Target, a bacterial DUF4242 domain-containing protein: MKVFMADRNLPGITMDQLAGAQQAAIQKSQDSTEQGRPVKYLRSMYVPGDDRCMCLFEAESPDDVRRVNDEAGIPYERVVEAHDLAPRS

Starting nanobody, numbered sequentially along the chain: DVQLVESGGGLVQPGGSLRLSCAASGFTFSIYFMGWFRQAPGKEREFIGSIFWSGGRTFYAVSEKGRFTISRDNSKNTLYLQMNSLRPEDTAVYYCAAFDFDFKDSKAYWGQGTLVTVSS

Folding the sequences together gives this model.
């Protein structure tokens, strides 16, 4: 599977609402997997100065990620392939 | 209880316009987004766009080509979808939805749908 970034602006979102949106994304990713389209939520980076949230997902295609986010009700400006680069240990 | 009722669907000729309404009642303070979806026969449900309910900023699916406009009327607690330059491919049941982001119990609320048929 590949990694995709959903890149979006979440104006005025509170930390409680952001946690709720995260839970919705997790639940819809699990639902998609159970329906035979594997999607796994990895993590998000939220930048409060810009109201910008960048969310990482594992999936087979970006369309699967778009569908998950649409069903979760979380808008995005784009969904693009990304590489999640961790420091080498 | 949040209830959503769509209206304004019907038969329209290609090139025509139609305005859909979604009347919301039982509204809670935690509703963050409202949005429009559609489902054509034999296809999966497709996102059209949404609105940040408190602030009114709109968001559209990447595939949306600028023919549709989302708006709201706060005084009537109503969401609108203006559809222009309609094509037979726009034939679908159109749904509105409201999204409540609570870290303990996030919920989505859906209307019953309104049918739009685009045919000569």
């Amino acid at each position: 599977m590949k990694v995709f970034m959903a890149d979006r602006n979440l104006p005025g979102i509170t930390m409680d609402q952001l946690a709720g949106a995260q839970q919705a994304a997790i639940q819809k990713s699990q639902d998609s997997t159970e329906q035979g389209r594997p999607v796994k939520y990895l993590r998000s980076m939220y930048v409060p100065g810009d109201d910008r949230c960048m969310c990482l997902f594992e999936a087979e295609s970006p369309d699967d990620v778009r569908r998950v986010n649409d069903e979760a009700g979380i808008p995005y400006e784009r969904v693009v392939e990304a590489h999640d680069l961790a420091p080498r240990s | 209880d949040v209830q959503l009722v769509e209206s304004g669907g019907g038969l329209v000729q290609p090139g025509g316009s139609l305005r859909l309404s979604c009347a919301a009642s039982g509204f809670t303070f935690s509703i963050y987004f409202m949005g429009w979806f559609r489902q054509a026969p034999g296809k999966e449900r497709e996102f059209i766009g949404s609105i940040f309910w408190s602030g009114g900023r709109t968001f559209y699916a990447v595939s949306e080509k600028g023919r549709f406009t989302i708006s709201r009327d706060n005084s009537k607690n109503t969401l609108y979808l203006q559809m222009n330059s309609l094509r037979p491919e726009d034939t679908a049941v159109y749904y509105c939805a409201a999204f409540d982001f609570d870290f303990k119990d996030s919920k989505a609320y859906w209307g019953q749908g309104t049918l739009v048929t685009v045919s000569s």

All structures and effects on binding below were computed, and none was tested experimentally.

## Round 1: F101V+F103P

Modelling placed F101V+F103P far below the starting design, which served as the first reference. Both positions lie in the binder's CDR3 and faced a target helix, where Phe101 had rested on Gln17, Gly20 and Ala21, and Phe103 on Asp16 and Ala19. The variant had no reliable binding pose, and the effects of the two substitutions could not be separated.

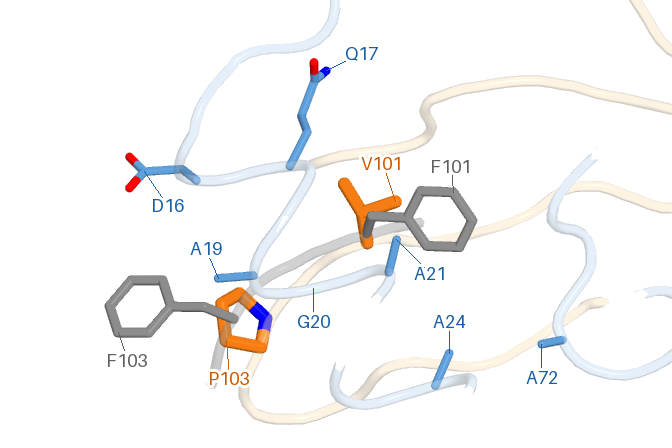
F101V+F103P near target Asp16, Gln17, Ala19, Gly20 and Ala21, with old side chains gray, new ones orange and target residues blue. Dashes in these pictures mark polar contacts in a single prediction; the text follows the consensus of the predictions, so the two can differ.

## Round 2: F33Y+F103T

With F33Y+F103T, predicted binding stayed about the same, and the reference was kept. In CDR1, Tyr33 covered target Gly73 and Pro75 as phenylalanine had, while Thr103 still met target Asp16 and Ala19. Binder Phe59 lost its contact with target Pro75. Position 103 apparently did not need an aromatic ring.

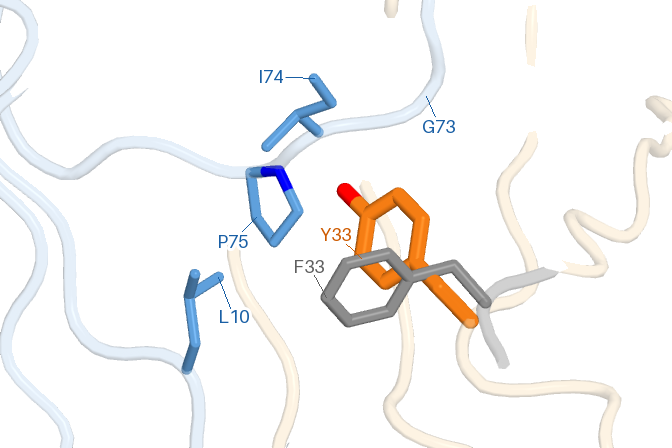
F33Y beside target Gly73, Ile74 and Pro75.

## Round 3: F101S+D102T

For the F101S+D102T variant, modelled binding deteriorated sharply, and no dependable pose emerged. Binder Asp102 had only grazed target Gly20, so the loss of the Phe101 ring from the target helix was the likelier cause, though this pair could not establish that.

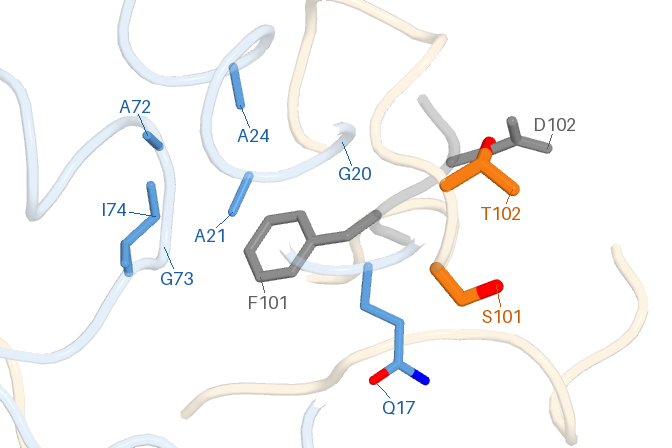
F101S+D102T near target Gln17, Gly20 and Ala21.

## Round 4: F101T

The prediction for F101T fell far below the reference. This substitution alone left the binder without a credible pose. Target Gly20 and Ala21 offer little side-chain bulk, probably leaving a shallow patch that a phenyl ring can cover and a short, polar threonine cannot.

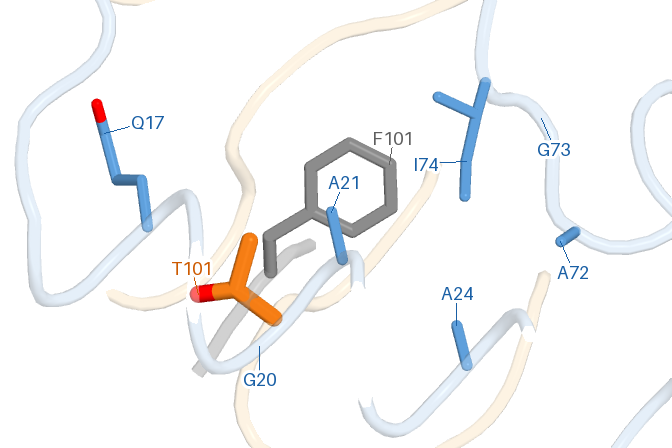
F101T facing target Gln17, Gly20, Ala21 and Ile74.

## Round 5: F33P+F101K

When F33P+F101K was made, predicted binding went down. The pair removed the rings that had lain on target Gly73 and Pro75 and on the helix around Gly20, and the new contacts were uncertain. Proline may have distorted CDR1, and lysine would have brought a charge to a largely nonpolar patch.

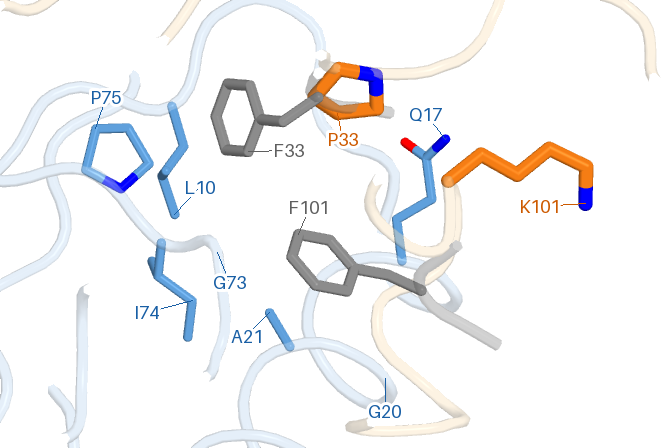
F33P+F101K laid onto the reference pose, near target Gly20, Ala21, Gly73 and Pro75.

## Round 6: F33Y+F103R

For F33Y+F103R, binding was expected to weaken, and the complex could not be placed reliably. Tyr33 had been tolerated alongside Thr103 in round 2, which pointed to Arg103. The old contacts at that position, target Asp16 and Ala19, did not explain the loss, since arginine might have paired with the aspartate.

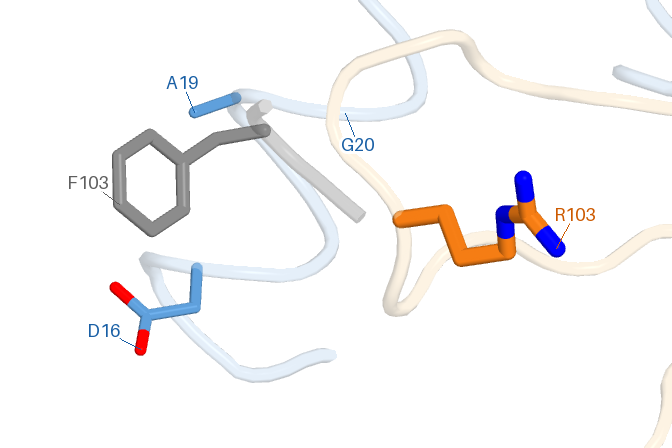
F103R laid onto the reference pose, beside target Asp16, Ala19 and Gly20.

## Round 7: F99S+D102H

Computation ranked F99S+D102H far below the reference, with no trustworthy pose. In CDR3, Phe99 had lain against target Ala72 and Gly73, where a helix gives way to a loop, whereas Asp102 had hardly reached the target. Serine probably left that surface uncovered, although the histidine may also have contributed.

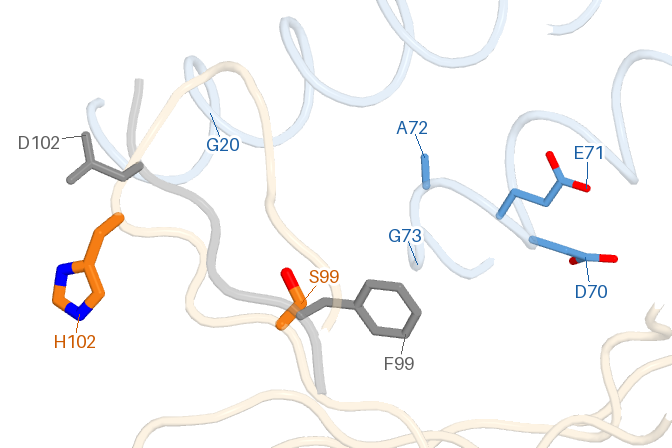
F99S+D102H laid onto the reference pose, near target Gly20, Ala72 and Gly73.

## Round 8: R57S+A108E

With R57S+A108E, predicted binding went up, and the variant became the reference. In CDR2, Ser57 gave up the arginine's hydrogen bond to target Asn9. In CDR3, Glu108 formed a salt bridge with target Lys28, where alanine had made no lasting contact. Binder Phe101 also gained packing against target Ile74. The new charge pair was a plausible source of the gain, but this round did not isolate it.

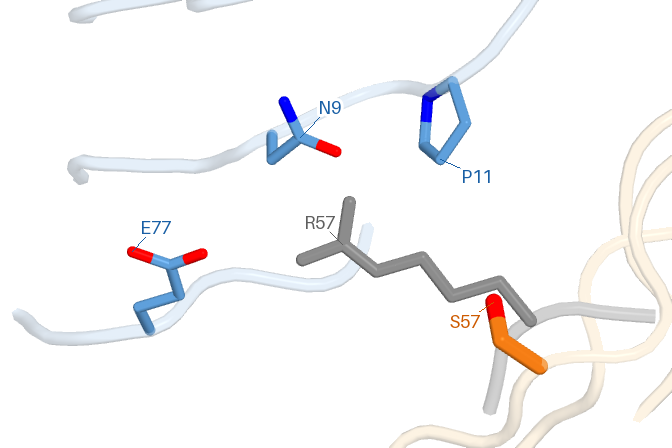
R57S near target Asn9, Pro11 and Glu77.

## Round 9: Y32W

For the Y32W variant, computed binding deteriorated. In CDR1, Tyr32 had hydrogen-bonded to the backbone of target Leu10 and Pro11 and packed against both, as well as Ile13. Tryptophan still touched Leu10 and Ile13 but made neither bond, suggesting that a larger ring could not replace the tyrosine hydroxyl at this loop.

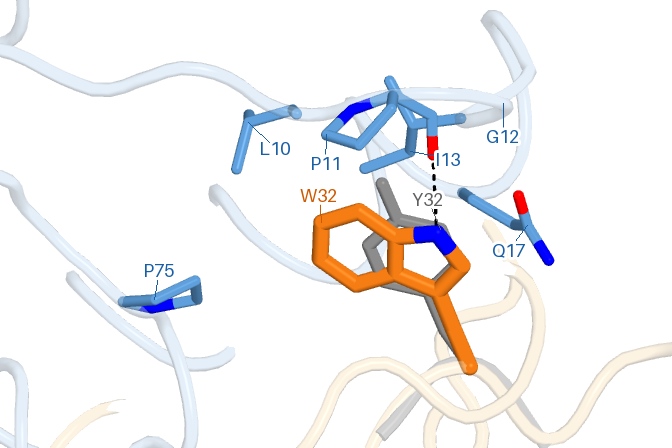
Y32W against target Leu10, Pro11 and Ile13.

## Round 10: S57R

Modelling put S57R level with the reference, so Ser57 stayed. The restored arginine made a hydrogen bond to target Asn9 and a salt bridge with Glu77, where serine had no stable contact. The cost of ordering and desolvating a long, charged side chain may have cancelled their value. This neutral reversal implied that A108E had supplied the gain in round 8.

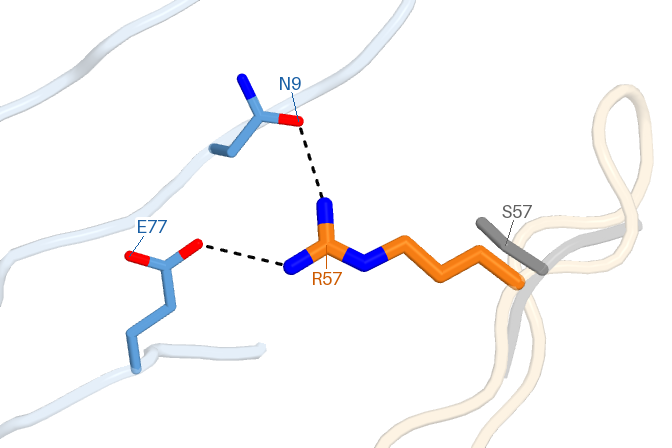
S57R beside target Asn9 and Glu77.

## Round 11: S50D

When S50D was introduced, predicted binding dropped steeply. In CDR2, Ser50 had just brushed target Pro75, and aspartate only skimmed Gly73 and Pro75. Such light contacts did not explain the size of the loss. One possibility is that the carboxylate was partly buried with no positive partner.

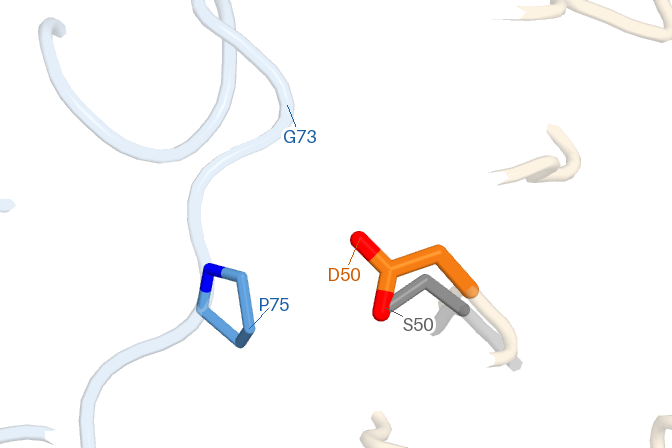
S50D near target Gly73 and Pro75.

## Round 12: F33S+F103G

For F33S+F103G, binding was predicted to improve, and both substitutions entered the reference. Ser33 exchanged the ring's packing on target Pro75 for a hydrogen bond to the backbone of Gly73. Gly103 lost the side-chain contact with target Asp16 but kept the hydrogen bond between their backbones. Both rings appeared dispensable, though neither substitution could be credited alone.

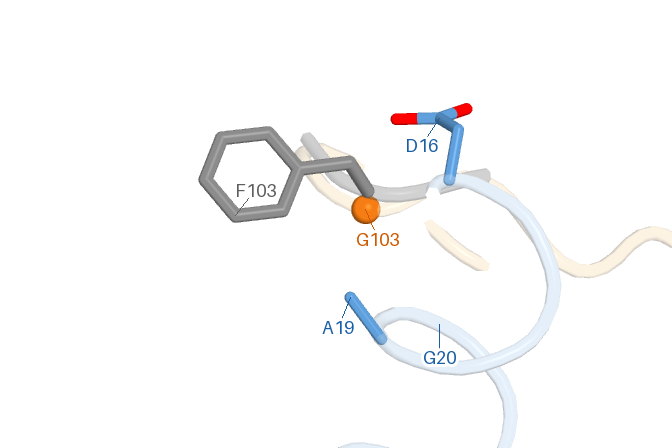
F103G beside target Asp16, Ala19 and Gly20.

## Round 13: F29M+G103I

F29M+G103I was computed to be about equal to the reference and was not carried forward. In CDR1, Phe29 had made only glancing contact with target Gln17, and methionine made none that persisted. Ile103 leaned on target Ala19 in place of the backbone bond to Asp16, possibly an even trade.

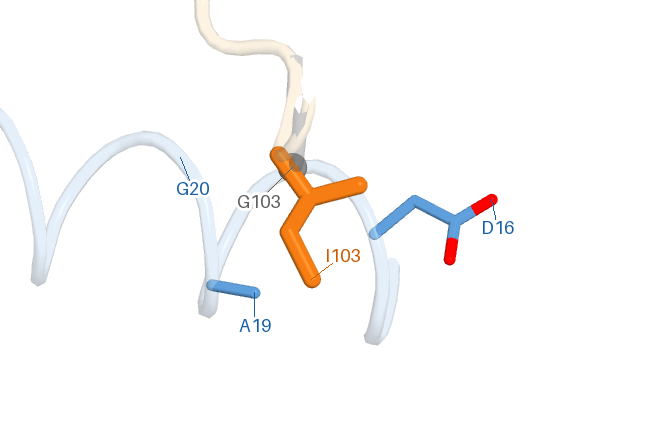
G103I beside target Asp16, Ala19 and Gly20.

## Round 14: F99H+F101K

With F99H+F101K, modelled binding fell heavily, and no convincing pose was found. Phe99 had covered target Ala72 and Gly73, while Phe101 had spanned the Gly20 helix and target Ile74. Polar or charged replacements probably disrupted this hydrophobic centre of the interface.

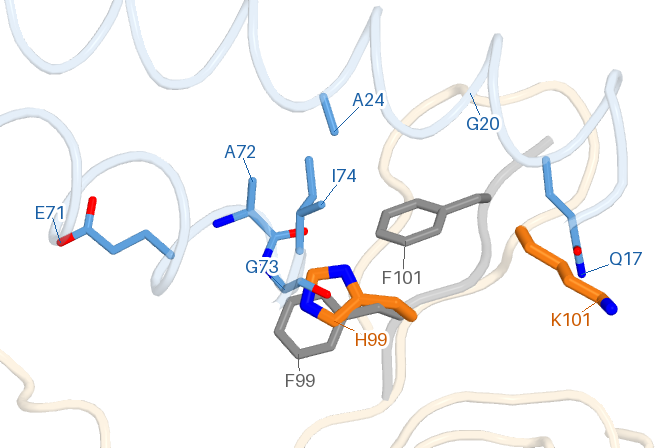
F99H+F101K laid onto the reference pose, near target Gly20, Ala72, Gly73 and Ile74.

## Round 15: Y32H+F99L

For Y32H+F99L, predicted binding deteriorated greatly, leaving the pose uncertain. Histidine may have been too short to reproduce the tyrosine's bonds to target Leu10 and Pro11. Leucine, though hydrophobic, offered no flat face to target Ala72 and Gly73. Either or both could have been responsible.

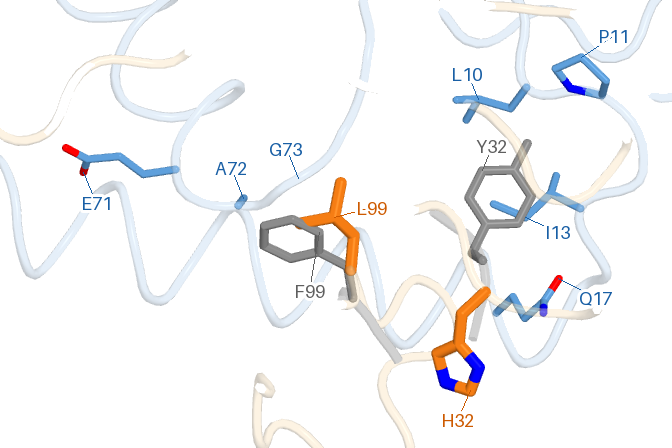
Y32H+F99L laid onto the reference pose, near target Leu10, Pro11, Ala72 and Gly73.

## Round 16: S33T+F101M

The calculations placed S33T+F101M far below the reference, without a well-defined complex. Threonine's extra methyl could have disturbed the bond from Ser33 to target Gly73. Flexible methionine may also have been a poor substitute for the ring on target Gly20 and Ala21, in line with the earlier losses involving Phe101.

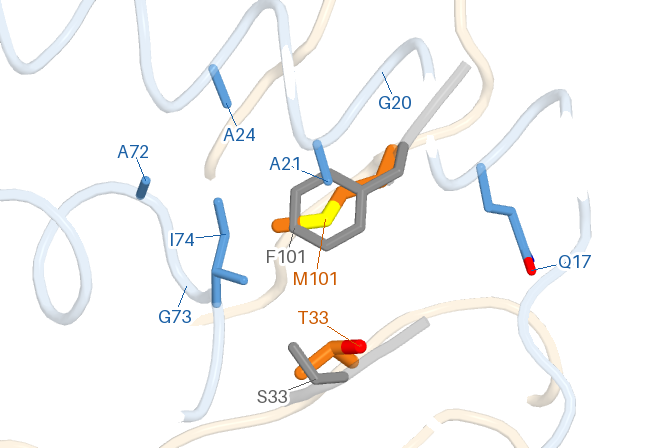
S33T+F101M near target Gly20, Ala21, Gly73 and Ile74.

## Round 17: F99W

When F99W was made, predicted binding rose, and this variant became the reference. Tryptophan kept the packing on target Ala72 and Gly73 and added a hydrogen bond to the backbone of Glu71. An indole offers both an aromatic face and an NH donor, which apparently outweighed the lost contact between binder framework Phe37 and target Asp70.

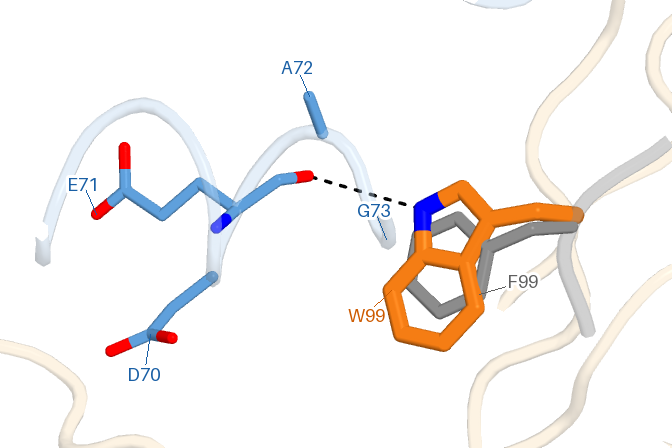
F99W against target Glu71, Ala72 and Gly73.

## Round 18: W99Q

For the W99Q variant, binding was expected to be much weaker. Glutamine still touched target Ala72 and Gly73 but lost the bond to Glu71. New contacts elsewhere did not compensate: a salt bridge from binder Arg45 to target Glu71, a backbone bond from binder Gly103 to target Gly20, and binder Ser106 against target Ala24. A broad ring at position 99 seemed to matter more.

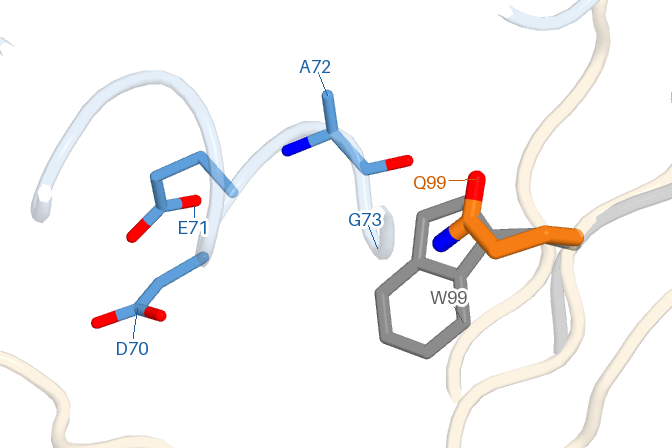
W99Q against target Glu71, Ala72 and Gly73.

## Round 19: F101E+S106K

Modelling ranked F101E+S106K far below the reference and gave no reliable pose. Both CDR3 residues had rested on target Gly20, with Phe101 also reaching Gln17, Ala21 and Ile74. Charged side chains were probably ill suited to this uncharged surface, though their separate effects were unknown.

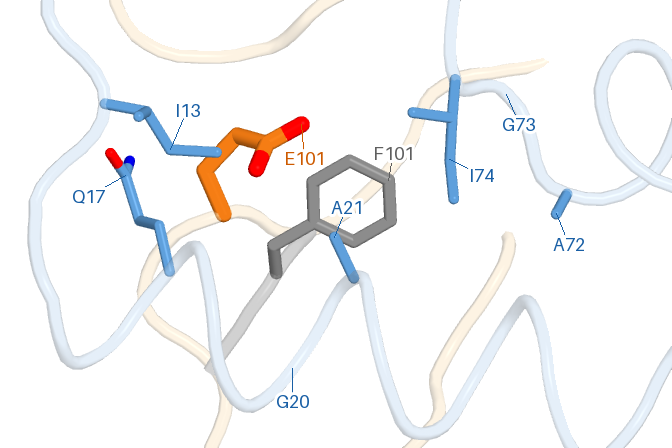
F101E laid onto the reference pose, near target Gln17, Gly20, Ala21 and Ile74.

## What the predictions favored

The best design came from round 17 and carried F33S+R57S+F99W+F103G+A108E. Its interface was modelled with confidence, and its predicted binding was far better than that of the starting design.

Final sequence: DVQLVESGGGLVQPGGSLRLSCAASGFTFSIYSMGWFRQAPGKEREFIGSIFWSGGSTFYAVSEKGRFTISRDNSKNTLYLQMNSLRPEDTAVYYCAAWDFDGKDSKEYWGQGTLVTVSS

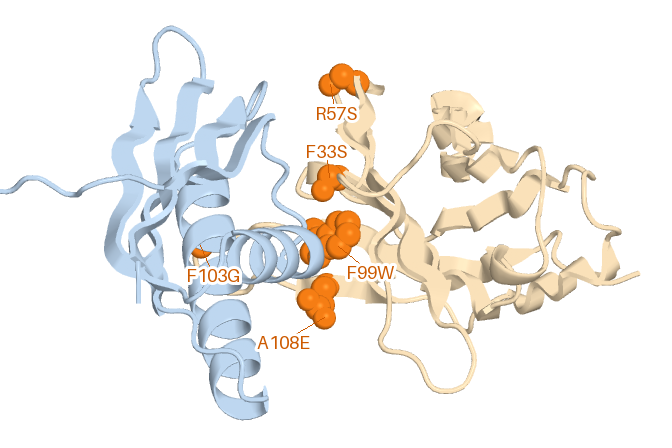
The final complex, with the target pale blue, the binder pale orange and the side chains that differ from the start as orange spheres.

Above all, the predictions favored aromatic rings in CDR3 lying over small target residues. Phe101 covered target Gln17, Gly20, Ala21 and Ile74, and every variant that replaced it fared worse, although only threonine was tried alone. At position 99, over target Ala72 and Gly73, tryptophan was preferred to phenylalanine, probably because it also bonded to the Glu71 backbone.

Around this centre, the favored binder made hydrogen bonds to the target backbone, from Tyr32 to Leu10 and Pro11, from Ser33 to Gly73, and from Gly103 to Asp16. It also placed an acidic Glu108 opposite target Lys28. Binder position 57 accepted serine or arginine, and position 103 accepted several uncharged residues in paired substitutions. Binder Phe37, Glu44, Phe47, Phe52 and Phe59 also met the target but were never varied.

The predictions argued against small, polar or flexible replacements for the rings at binder positions 99 and 101, against losing the Tyr32 hydroxyl, and against aspartate at 50 or, probably, arginine at 103.